Mutating a nanobody against a bacterial glutaredoxin family protein

The target is a bacterial glutaredoxin family protein, or possibly one domain of it: MKSKVTIYSRHGCHLCDVMKDQVVQIQSDLQFTIEIIYIDKNIELEEKYGEQVPVIMIDGDIHDFFKLNETRFRKALTS

The starting nanobody, numbered sequentially along the chain like the target: QVQLQESGGGLVQPGGSLRLSCAASGRTFDIYRMSWFRQAPGKEREFVATANWDDGDTFYADSVQGRFTVSRDNAKNTVYLQMNSLKPEDTAVYYCAIDTLVNGYTLRQYWGQGTQVTVSS

Computed backbone of the complex, before any changes:
Amino acid sequence: MKSKVTIYSRHGCHLCDVMKDQVVQIQSDLQFTIEIIYIDKNIELEEKYGEQVPVIMIDGDIHDFFKLNETRFRKALTS
Amino acid sequence: QVQLQESGGGLVQPGGSLRLSCAASGRTFDIYRMSWFRQAPGKEREFVATANWDDGDTFYADSVQGRFTVSRDNAKNTVYLQMNSLKPEDTAVYYCAIDTLVNGYTLRQYWGQGTQVTVSS
């Protein structure tokens, strides 16, 4: 079964764009799916994650926010 | 095991300043980042600021950007939160959190007991 990577994002968010690009690049040599959830205009998600976007999850567990540490991310997916 | 001790909270008038401290102690641990969160009565705990340990980058909630500054003292395993231009909406219990790195990828999070900040006339 492939891991599911979820990124909570906001439109116009530079850090979010950087993280999305990183994750897509890593997907070129590791097997996982990507889900992008935009929190814009979603009151519940804005309250929960709005001050911390981007938030990245692996299989429903928070992995990181703001920046992605690539070495740590790869290790989490292959362990 | 890691213990966190926050200090520096109190009562301050709008426009005032406070400096919070959070010291991490215990057995040897590998710090990934230290963060501040806050919780106002009847509200969910919300992110305030973080200091990444490896590169020293800092990140802030939009509501505190430009008014709060997080800093660290690596030798003392301590993070600080300088709060300027305080507003009544900053009233909350402020919590320190530490993320420690285990097995190169797993984070184990520890929380302090919190320190009260009250901004009122």
């Amino acid at each position: 079964m492939k891991s599911k990577v979820t990124i909570y994002s906001r439109h116009g968010c530079h850090l979010c764009d950087v993280m999305k690009d990183q994750v897509v690049q890593i997907q070129s040599d590791l097997q996982f799916t990507i889900e992008i959830i935009y929190i814009d205009k979603n009151i519940e998600l804005e309250e929960k994650y709005g001050e911390q976007v981007p938030v990245i999850m692996i299989d429903g567990d928070i992995h990181d926010f703001f920046k992605l540490n690539e070495t740590r991310f790869r290790k989490a997916l292959t362990s | 095991q890691v213990q966190l001790q926050e200090s520096g909270g109190g009562l301050v008038q709008p426009g005032g300043s406070l400096r919070l401290s959070c010291a991490a102690s215990g057995r040897t641990f590998d710090i990934y980042r230290m963060s501040w969160f806050r919780q106002a009565p009847g509200k969910e705990r919300e992110f305030v600021a973080t200091a990444n340990w490896d590169d020293g980058d800092t990140f802030y909630a939009d509501s505190v950007q430009g008014r709060f500054t997080v800093s660290r003292d690596n030798a003392k395993n301590t993070v600080y939160l300088q709060m300027n231009s305080l507003k009544p909406e900053d009233t909350a219990v402020y919590y320190c959190a530490i993320d420690t790195l285990v097995n190169g990828y797993t984070l184990r999070q520890y929380w302090g007991q919190g320190t009260q900040v009250t901004v009122s006339s």

All structures and outcomes here are computed predictions, not experimental measurements.

L107W, in CDR3, gives a far worse predicted binder. The original leucine packs against the target's Arg72, whereas the tryptophan mutant cannot be placed reliably on the target. The indole may simply be too bulky. The starting design remains the incumbent.

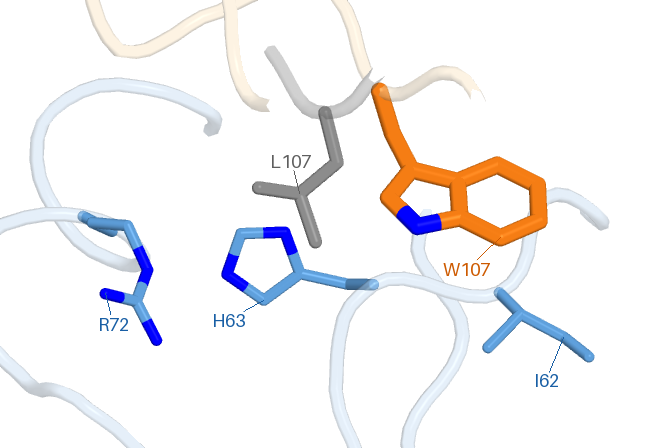
L107W near the target's Ile62, His63 and Arg72, with the old side chain gray, the new one orange and target residues blue. Each close-up shows one of several predicted models, with close polar atoms joined by dashes; only those that persist from model to model count as bonds in the text.

Against the incumbent, T106S with Q109R likely wins on predicted binding. Neither CDR3 position touches the target consistently, before or after, so the contacts do not explain the gain. Both mutations are carried forward.

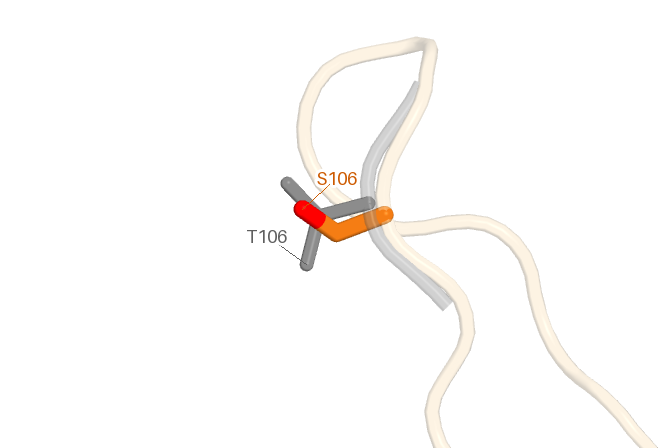
T106S, with no target residue near enough to draw.

Introduced together, D57F, Y105V and L107I are a predicted setback for binding. In CDR2, Phe57 gives up a salt bridge to the target's Lys67 and instead rests on that lysine and Leu15. In CDR3, Val105 adds a backbone hydrogen bond to the target's His63 but no longer reaches Ser79, while Ile107 leaves Arg72 for His63, Asp64 and Phe65. The lost charge pair may outweigh the new packing, though the mutations cannot be judged separately.

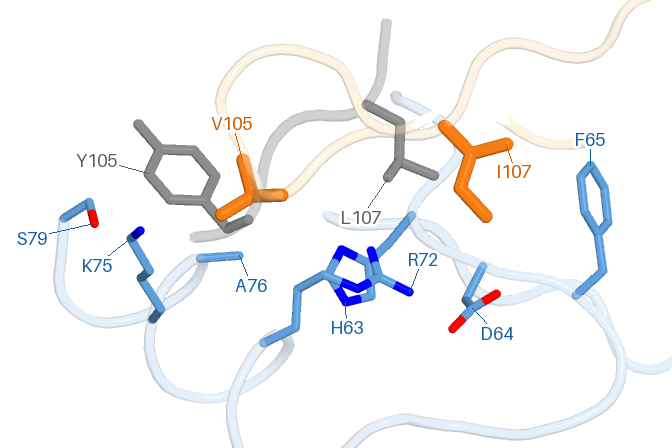
Y105V and L107I with the target's His63, Asp64, Phe65, Arg72, Lys75, Ala76 and Ser79.

Against the target, the R33F form is predicted to perform better than the incumbent. This CDR1 mutation sacrifices a salt bridge to the target's Asp64 but keeps the packing on Phe65. The binder's Tyr32 gains a hydrogen bond to the target's Arg72, and framework Phe37 now meets its Gln52. An aromatic neighbor apparently suits the target's Phe65 better than a charge that is costly to desolvate. Phe33 is kept.

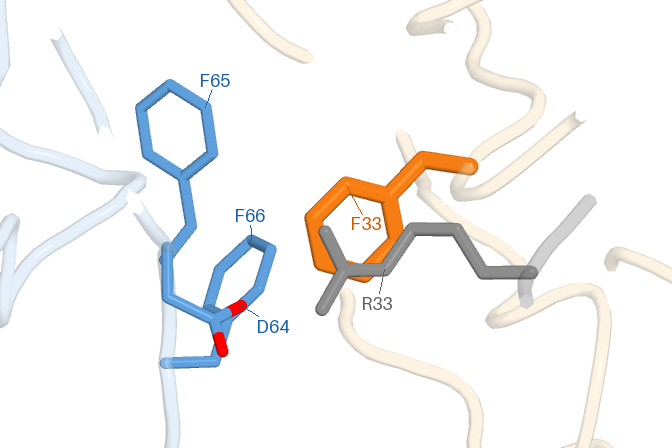
R33F beside the target's Asp64, Phe65 and Phe66.

When introduced into CDR3, T100L, G104D and Y105R improve predicted binding. Gly104 only grazed the target's Arg72, but Asp104 forms a salt bridge with Lys75 and packs on Ala76. Arg105 keeps the tyrosine's contacts with the target's Ile58 and His63 and adds a salt bridge to Asp59. Position 100 stays off the interface. Charge complementarity is a plausible explanation, although no single mutation can take the credit. This mutant becomes the incumbent.

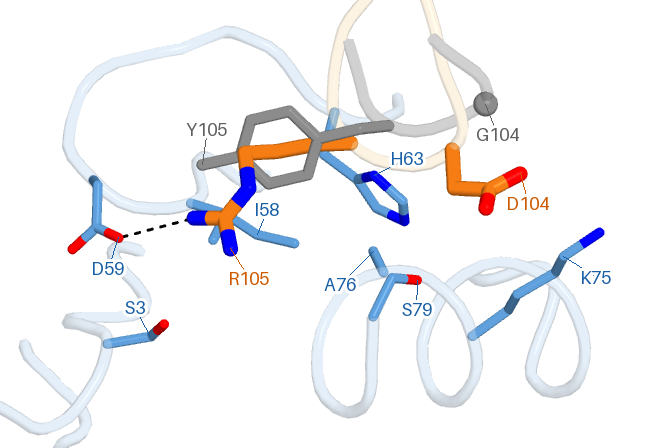
Y105R and G104D among the target's Ile58, Asp59, His63, Lys75, Ala76 and Ser79.

Y32N with R105S, compared with the incumbent, produces looser predicted binding. In CDR1, Asn32 still hydrogen bonds to the target's Asp64 but lacks the ring that lay against Asp64 and Arg72. Ser105 keeps the backbone bond to the target's His63 but reaches neither Ile58 nor Asp59. A new salt bridge from the binder's Asp54 to the target's Arg72 seems too little compensation.

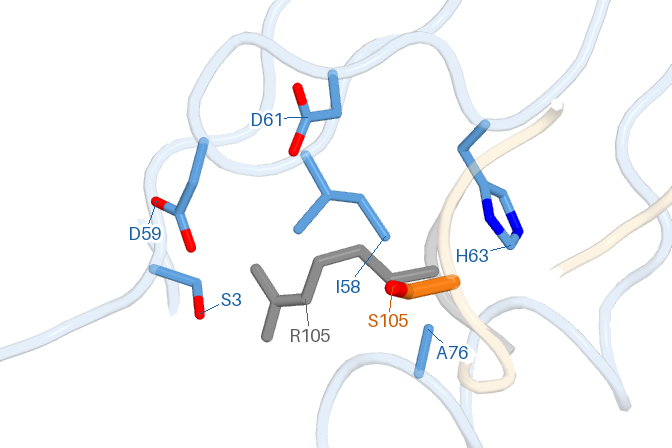
R105S with the target's Ile58, Asp59, Asp61, His63 and Ala76.

L107A makes a far worse binder in the prediction. In the incumbent, Leu107 now forms a main-chain hydrogen bond with Ile62 on a target strand and lays its side chain on His63 and Phe65. Alanine preserves the bond and loses the packing, which suggests that the hydrophobic side chain itself is what counts.

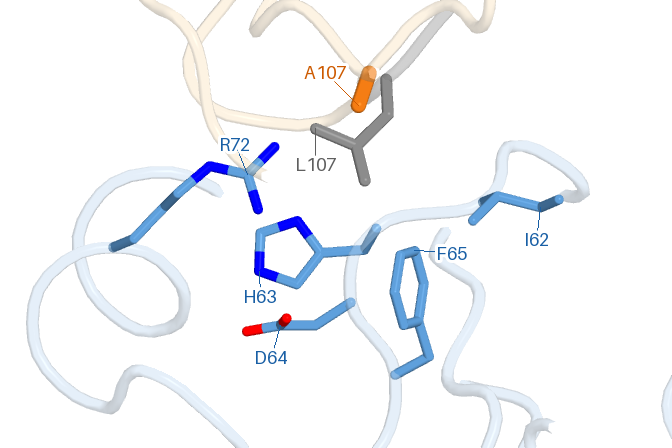
L107A beside the target's Ile62, His63 and Phe65.

Against the incumbent, N103G with S106T likely comes out ahead on predicted binding. In CDR3, Asn103 hardly touched the target's Arg72, and glycine makes no lasting contact. The restored Thr106 sits on the target's Asp61, as serine did. Elsewhere, the binder's Phe33 gains contact with the target's Phe66. Glycine might ease the loop's turn, but the contacts offer no clear cause. Both mutations are carried forward.

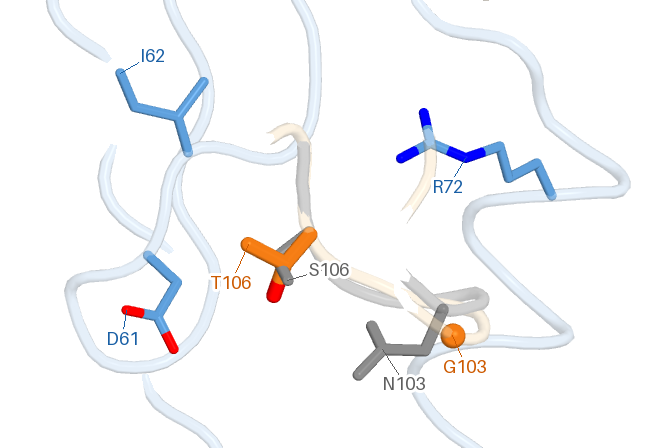
S106T and N103G near the target's Asp61, Ile62 and Arg72.

Introduced into this binder, R105Q with L107F is a large predicted setback. Gln105 hydrogen bonds to the target's Asp61 and the backbone of Ile58, but the salt bridge to Asp59 is gone. Phe107 still touches the target's Ile62 and Phe65, yet loses the His63 packing and the main-chain bond to Ile62. The rigid ring may be pushing the loop off the strand, and either mutation could be responsible for the drop.

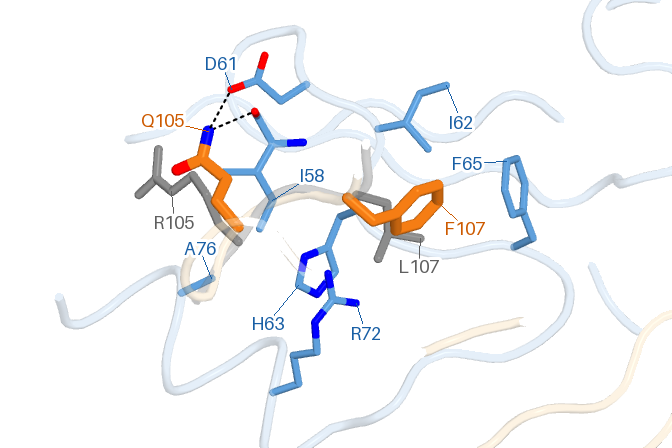
R105Q and L107F with the target's Ile58, Asp61, Ile62, His63, Phe65 and Ala76.

The L101D, L107Q form is expected to perform far worse against the target than the incumbent. These CDR3 leucines pack on the target, Leu101 on Arg72 and Leu107 on Ile62, His63 and Phe65. With both made polar, no dependable complex emerges. Lost hydrophobic packing is a reasonable guess, but there are no new contacts to inspect.

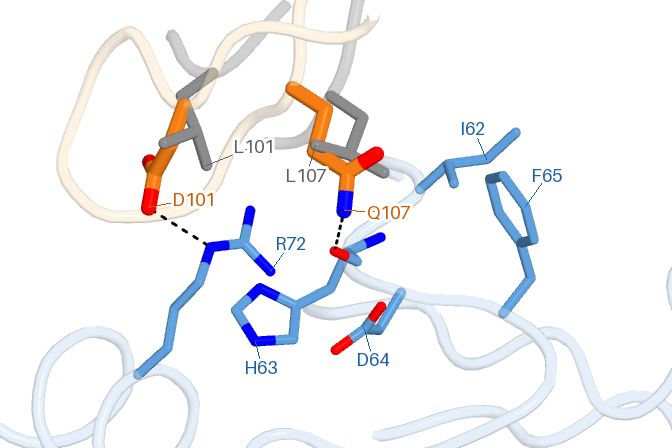
L107Q and L101D near the target's Ile62, His63, Phe65 and Arg72.

When introduced together, F29L and R109Q severely impair predicted binding. Position 29 in CDR1 has no stable target contact with either side chain. Arg109, however, has by now settled onto the target's Phe65 and hydrogen bonds to Gln52, and the shorter glutamine does neither. That is the visible loss, though F29L could also disturb the support for CDR1.

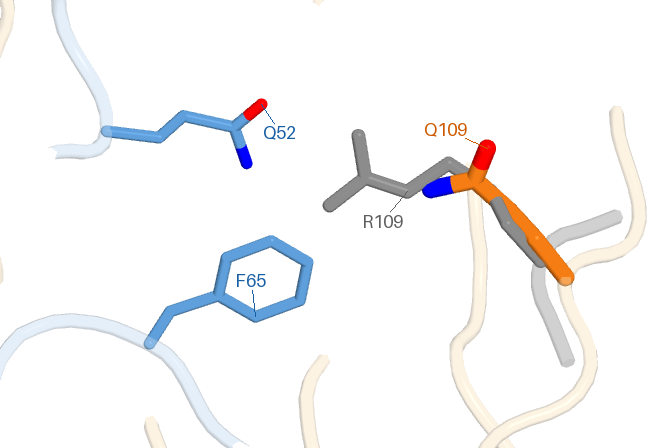
R109Q beside the target's Gln52 and Phe65.

T106D with L107T, compared with the incumbent, produces much looser modelled binding. Asp106 gains a backbone bond to the target's Arg72 but puts a negative charge beside Asp61. Thr107, like alanine earlier, keeps the main-chain bond to the target's Ile62 and loses the side-chain packing. Repulsion and an underfilled hydrophobic site could both contribute.

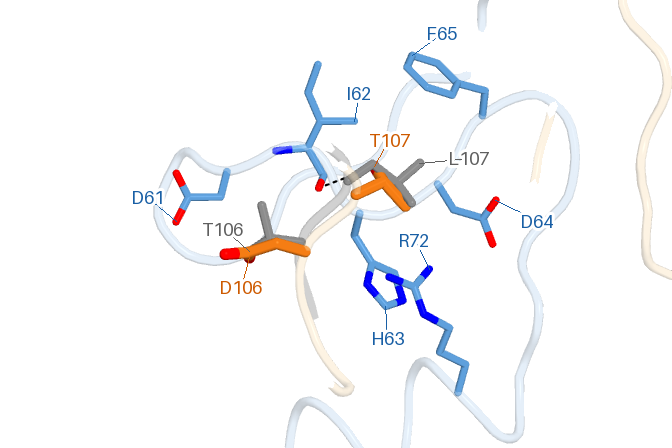
L107T and T106D with the target's Asp61, Ile62, His63, Phe65 and Arg72.

D55T with D57G gives a much poorer predicted binder. Both CDR2 aspartates form salt bridges with the target's Lys67, and without them the nanobody finds no convincing position on the target. The acidic pair probably anchors this loop, though glycine may also make it more flexible.

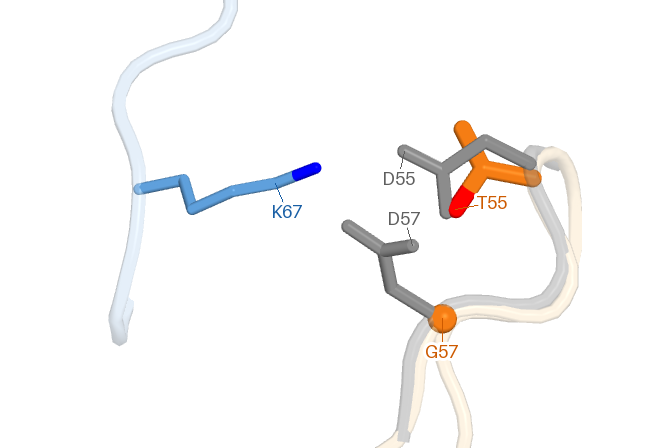
D57G and D55T overlaid on the incumbent's pose, with the target's Lys67.

Against the incumbent, D57E with R109Q likely loses heavily on predicted binding. Glu57 keeps a salt bridge to the target's Lys67, but the binder's Asp55 loses its own, perhaps crowded out by the longer neighbor. Gln109 again fails to engage the target's Gln52 and Phe65. Its recurrence points toward the loss of Arg109, without clearing Glu57.

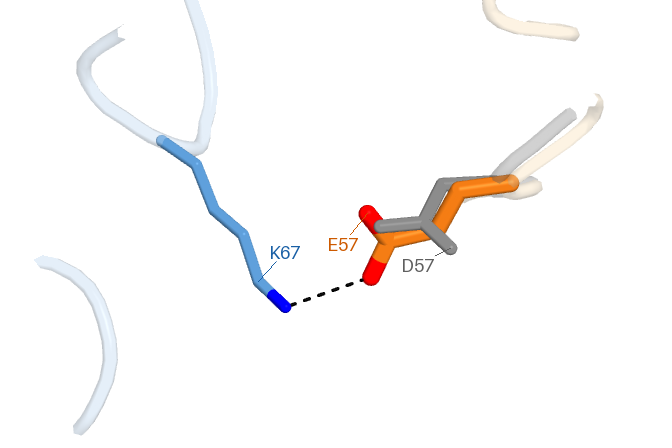
D57E beside the target's Lys67.

Introduced together, Y32F, D104N and T106N are a major setback for predicted binding. Phe32 keeps the ring packing on the target's Asp64 and Arg72 but has no hydroxyl to hydrogen bond with them. Asn104 still bonds to the target's Ser79 but lets go of Lys75, while Asn106 rests on Asp61 as threonine did. Similar shapes apparently cannot replace the missing polar interactions, though the blame cannot be apportioned.

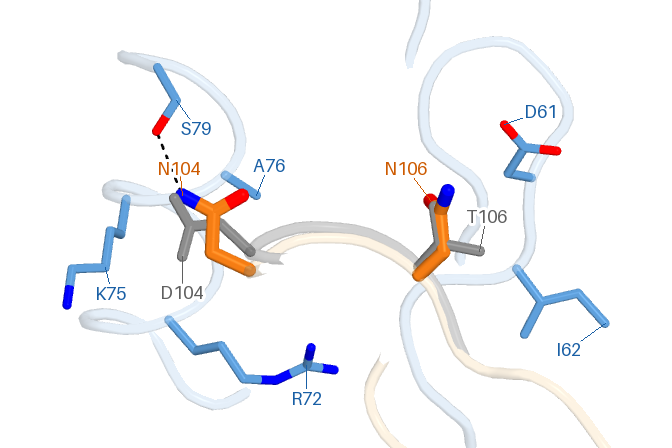
D104N and T106N with the target's Asp61, Arg72, Lys75 and Ser79.

Against the target, the F59E form is computed to perform far worse than the incumbent. Phe59 in CDR2 packs on the target's Leu15, Phe66 and Lys67. Glutamate retains only the Phe66 contact and forms no salt bridge with the lysine, which also loses its pairing with the binder's Asp55. This spot seems to call for a hydrophobic ring despite the positive charge nearby.

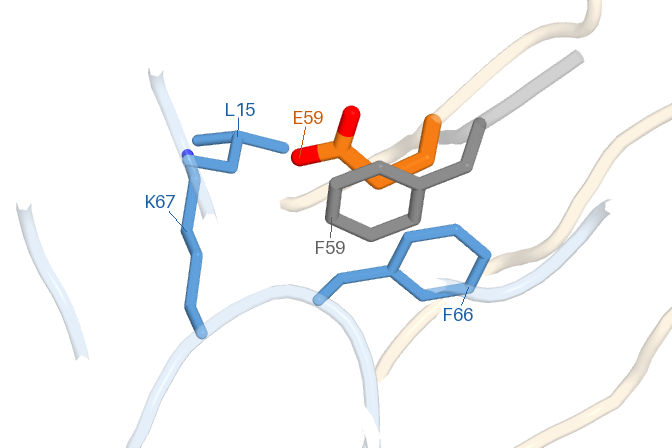
F59E among the target's Leu15, Phe66 and Lys67.

When introduced into CDR3, T106M and L107K greatly impair predicted binding. The incumbent uses these positions to pack along the target from Asp61 to Phe65, and the mutant yields no trustworthy bound structure. Burying a lysine's charge in the leucine site would be costly, although the methionine's part is unknown.

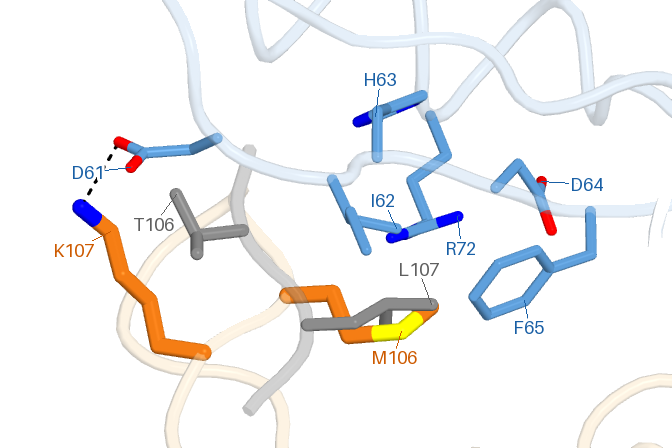
T106M and L107K near the target's Asp61, Ile62, His63 and Phe65.

R105L, compared with the incumbent, produces far looser predicted binding. Leucine preserves the packing on the target's Ile58 and Ala76 and the backbone bond to His63. It loses the salt bridge to Asp59 and the hydrogen bond to the Ala76 backbone. Because this mutation stands alone, it is good evidence that the arginine's charged head matters here.

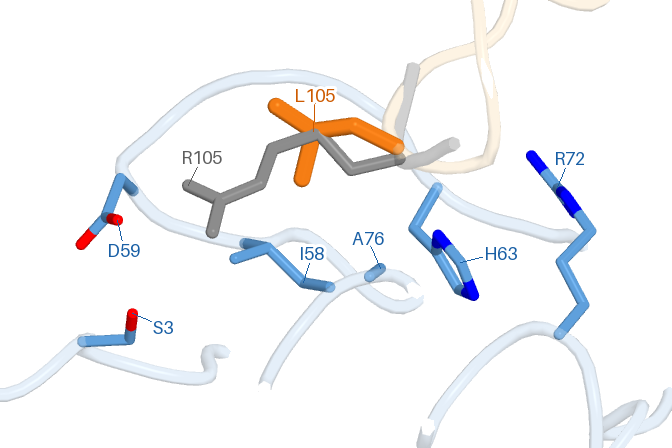
R105L with the target's Ile58, Asp59, His63 and Ala76.

F33R with D104T makes a far worse predicted binder. Arg33 recovers its salt bridge to the target's Asp64 and bonds to the Phe65 backbone, but no longer packs on Phe66. Thr104 only brushes the target, giving up the Lys75 salt bridge and the Ser79 hydrogen bond. The result agrees with the earlier preference for Phe33, though the loss of Asp104 may contribute too.

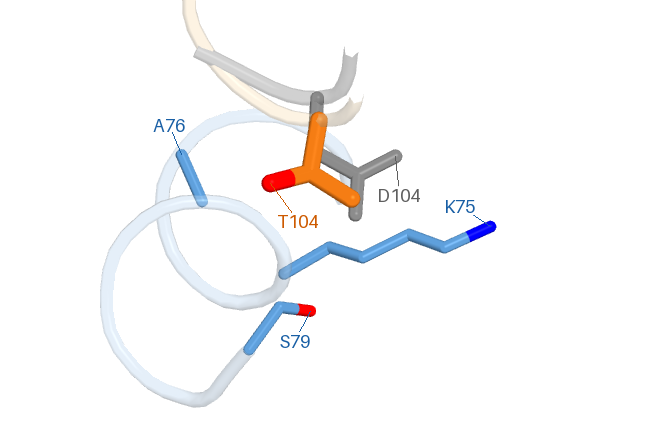
D104T beside the target's Lys75, Ala76 and Ser79.

The best design overall is therefore the incumbent established by N103G and S106T. It differs from the start by R33F, T100L, N103G, G104D, Y105R and Q109R, has a confidently modelled interface, and is predicted to bind far better.

Its sequence: QVQLQESGGGLVQPGGSLRLSCAASGRTFDIYFMSWFRQAPGKEREFVATANWDDGDTFYADSVQGRFTVSRDNAKNTVYLQMNSLKPEDTAVYYCAIDLLVGDRTLRRYWGQGTQVTVSS

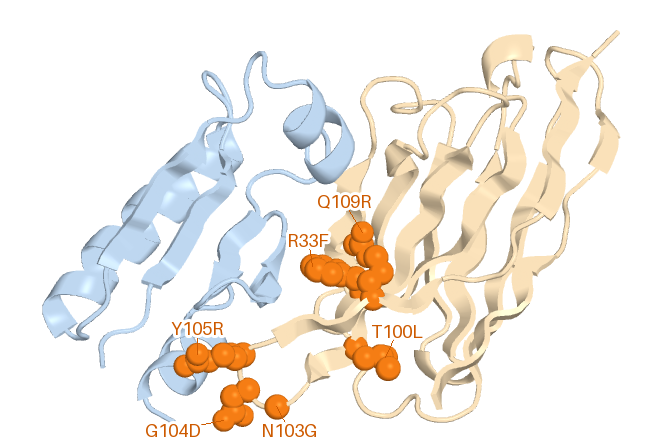
The whole final complex, with the target pale blue, the binder pale orange and the side chains that differ from the start as orange spheres.

For this target, the predictions favor hydrophobic cover over the strand from Ile62 to Phe65 and the neighboring Phe66. Binder position 107 does best with leucine, backed by a main-chain bond to the target's Ile62. Alanine and tryptophan each fare badly there, and no mutant carrying another replacement comes out ahead. Phenylalanine suits binder positions 33 and 59, with framework Phe47 and CDR2 Thr50 also resting on the target's Phe66. Tyr32 offers both a ring and a hydroxyl to the target's Asp64 and Arg72, and Leu101 packs on the same arginine.

Around this center, the predictions favor matched charges. The best single-mutation evidence is for binder Arg105 facing the target's Asp59. Combined mutants also support aspartates at 55 and 57 for the target's Lys67, aspartate at 104 for its Lys75, and arginine at 109 for its Gln52 and Phe65. They argue against stripping these charges and, more tentatively, against an acid at 106 beside the target's Asp61. They also discourage charged residues at the hydrophobic positions 33, 59 and 107, even where an opposite charge on the target lies close by.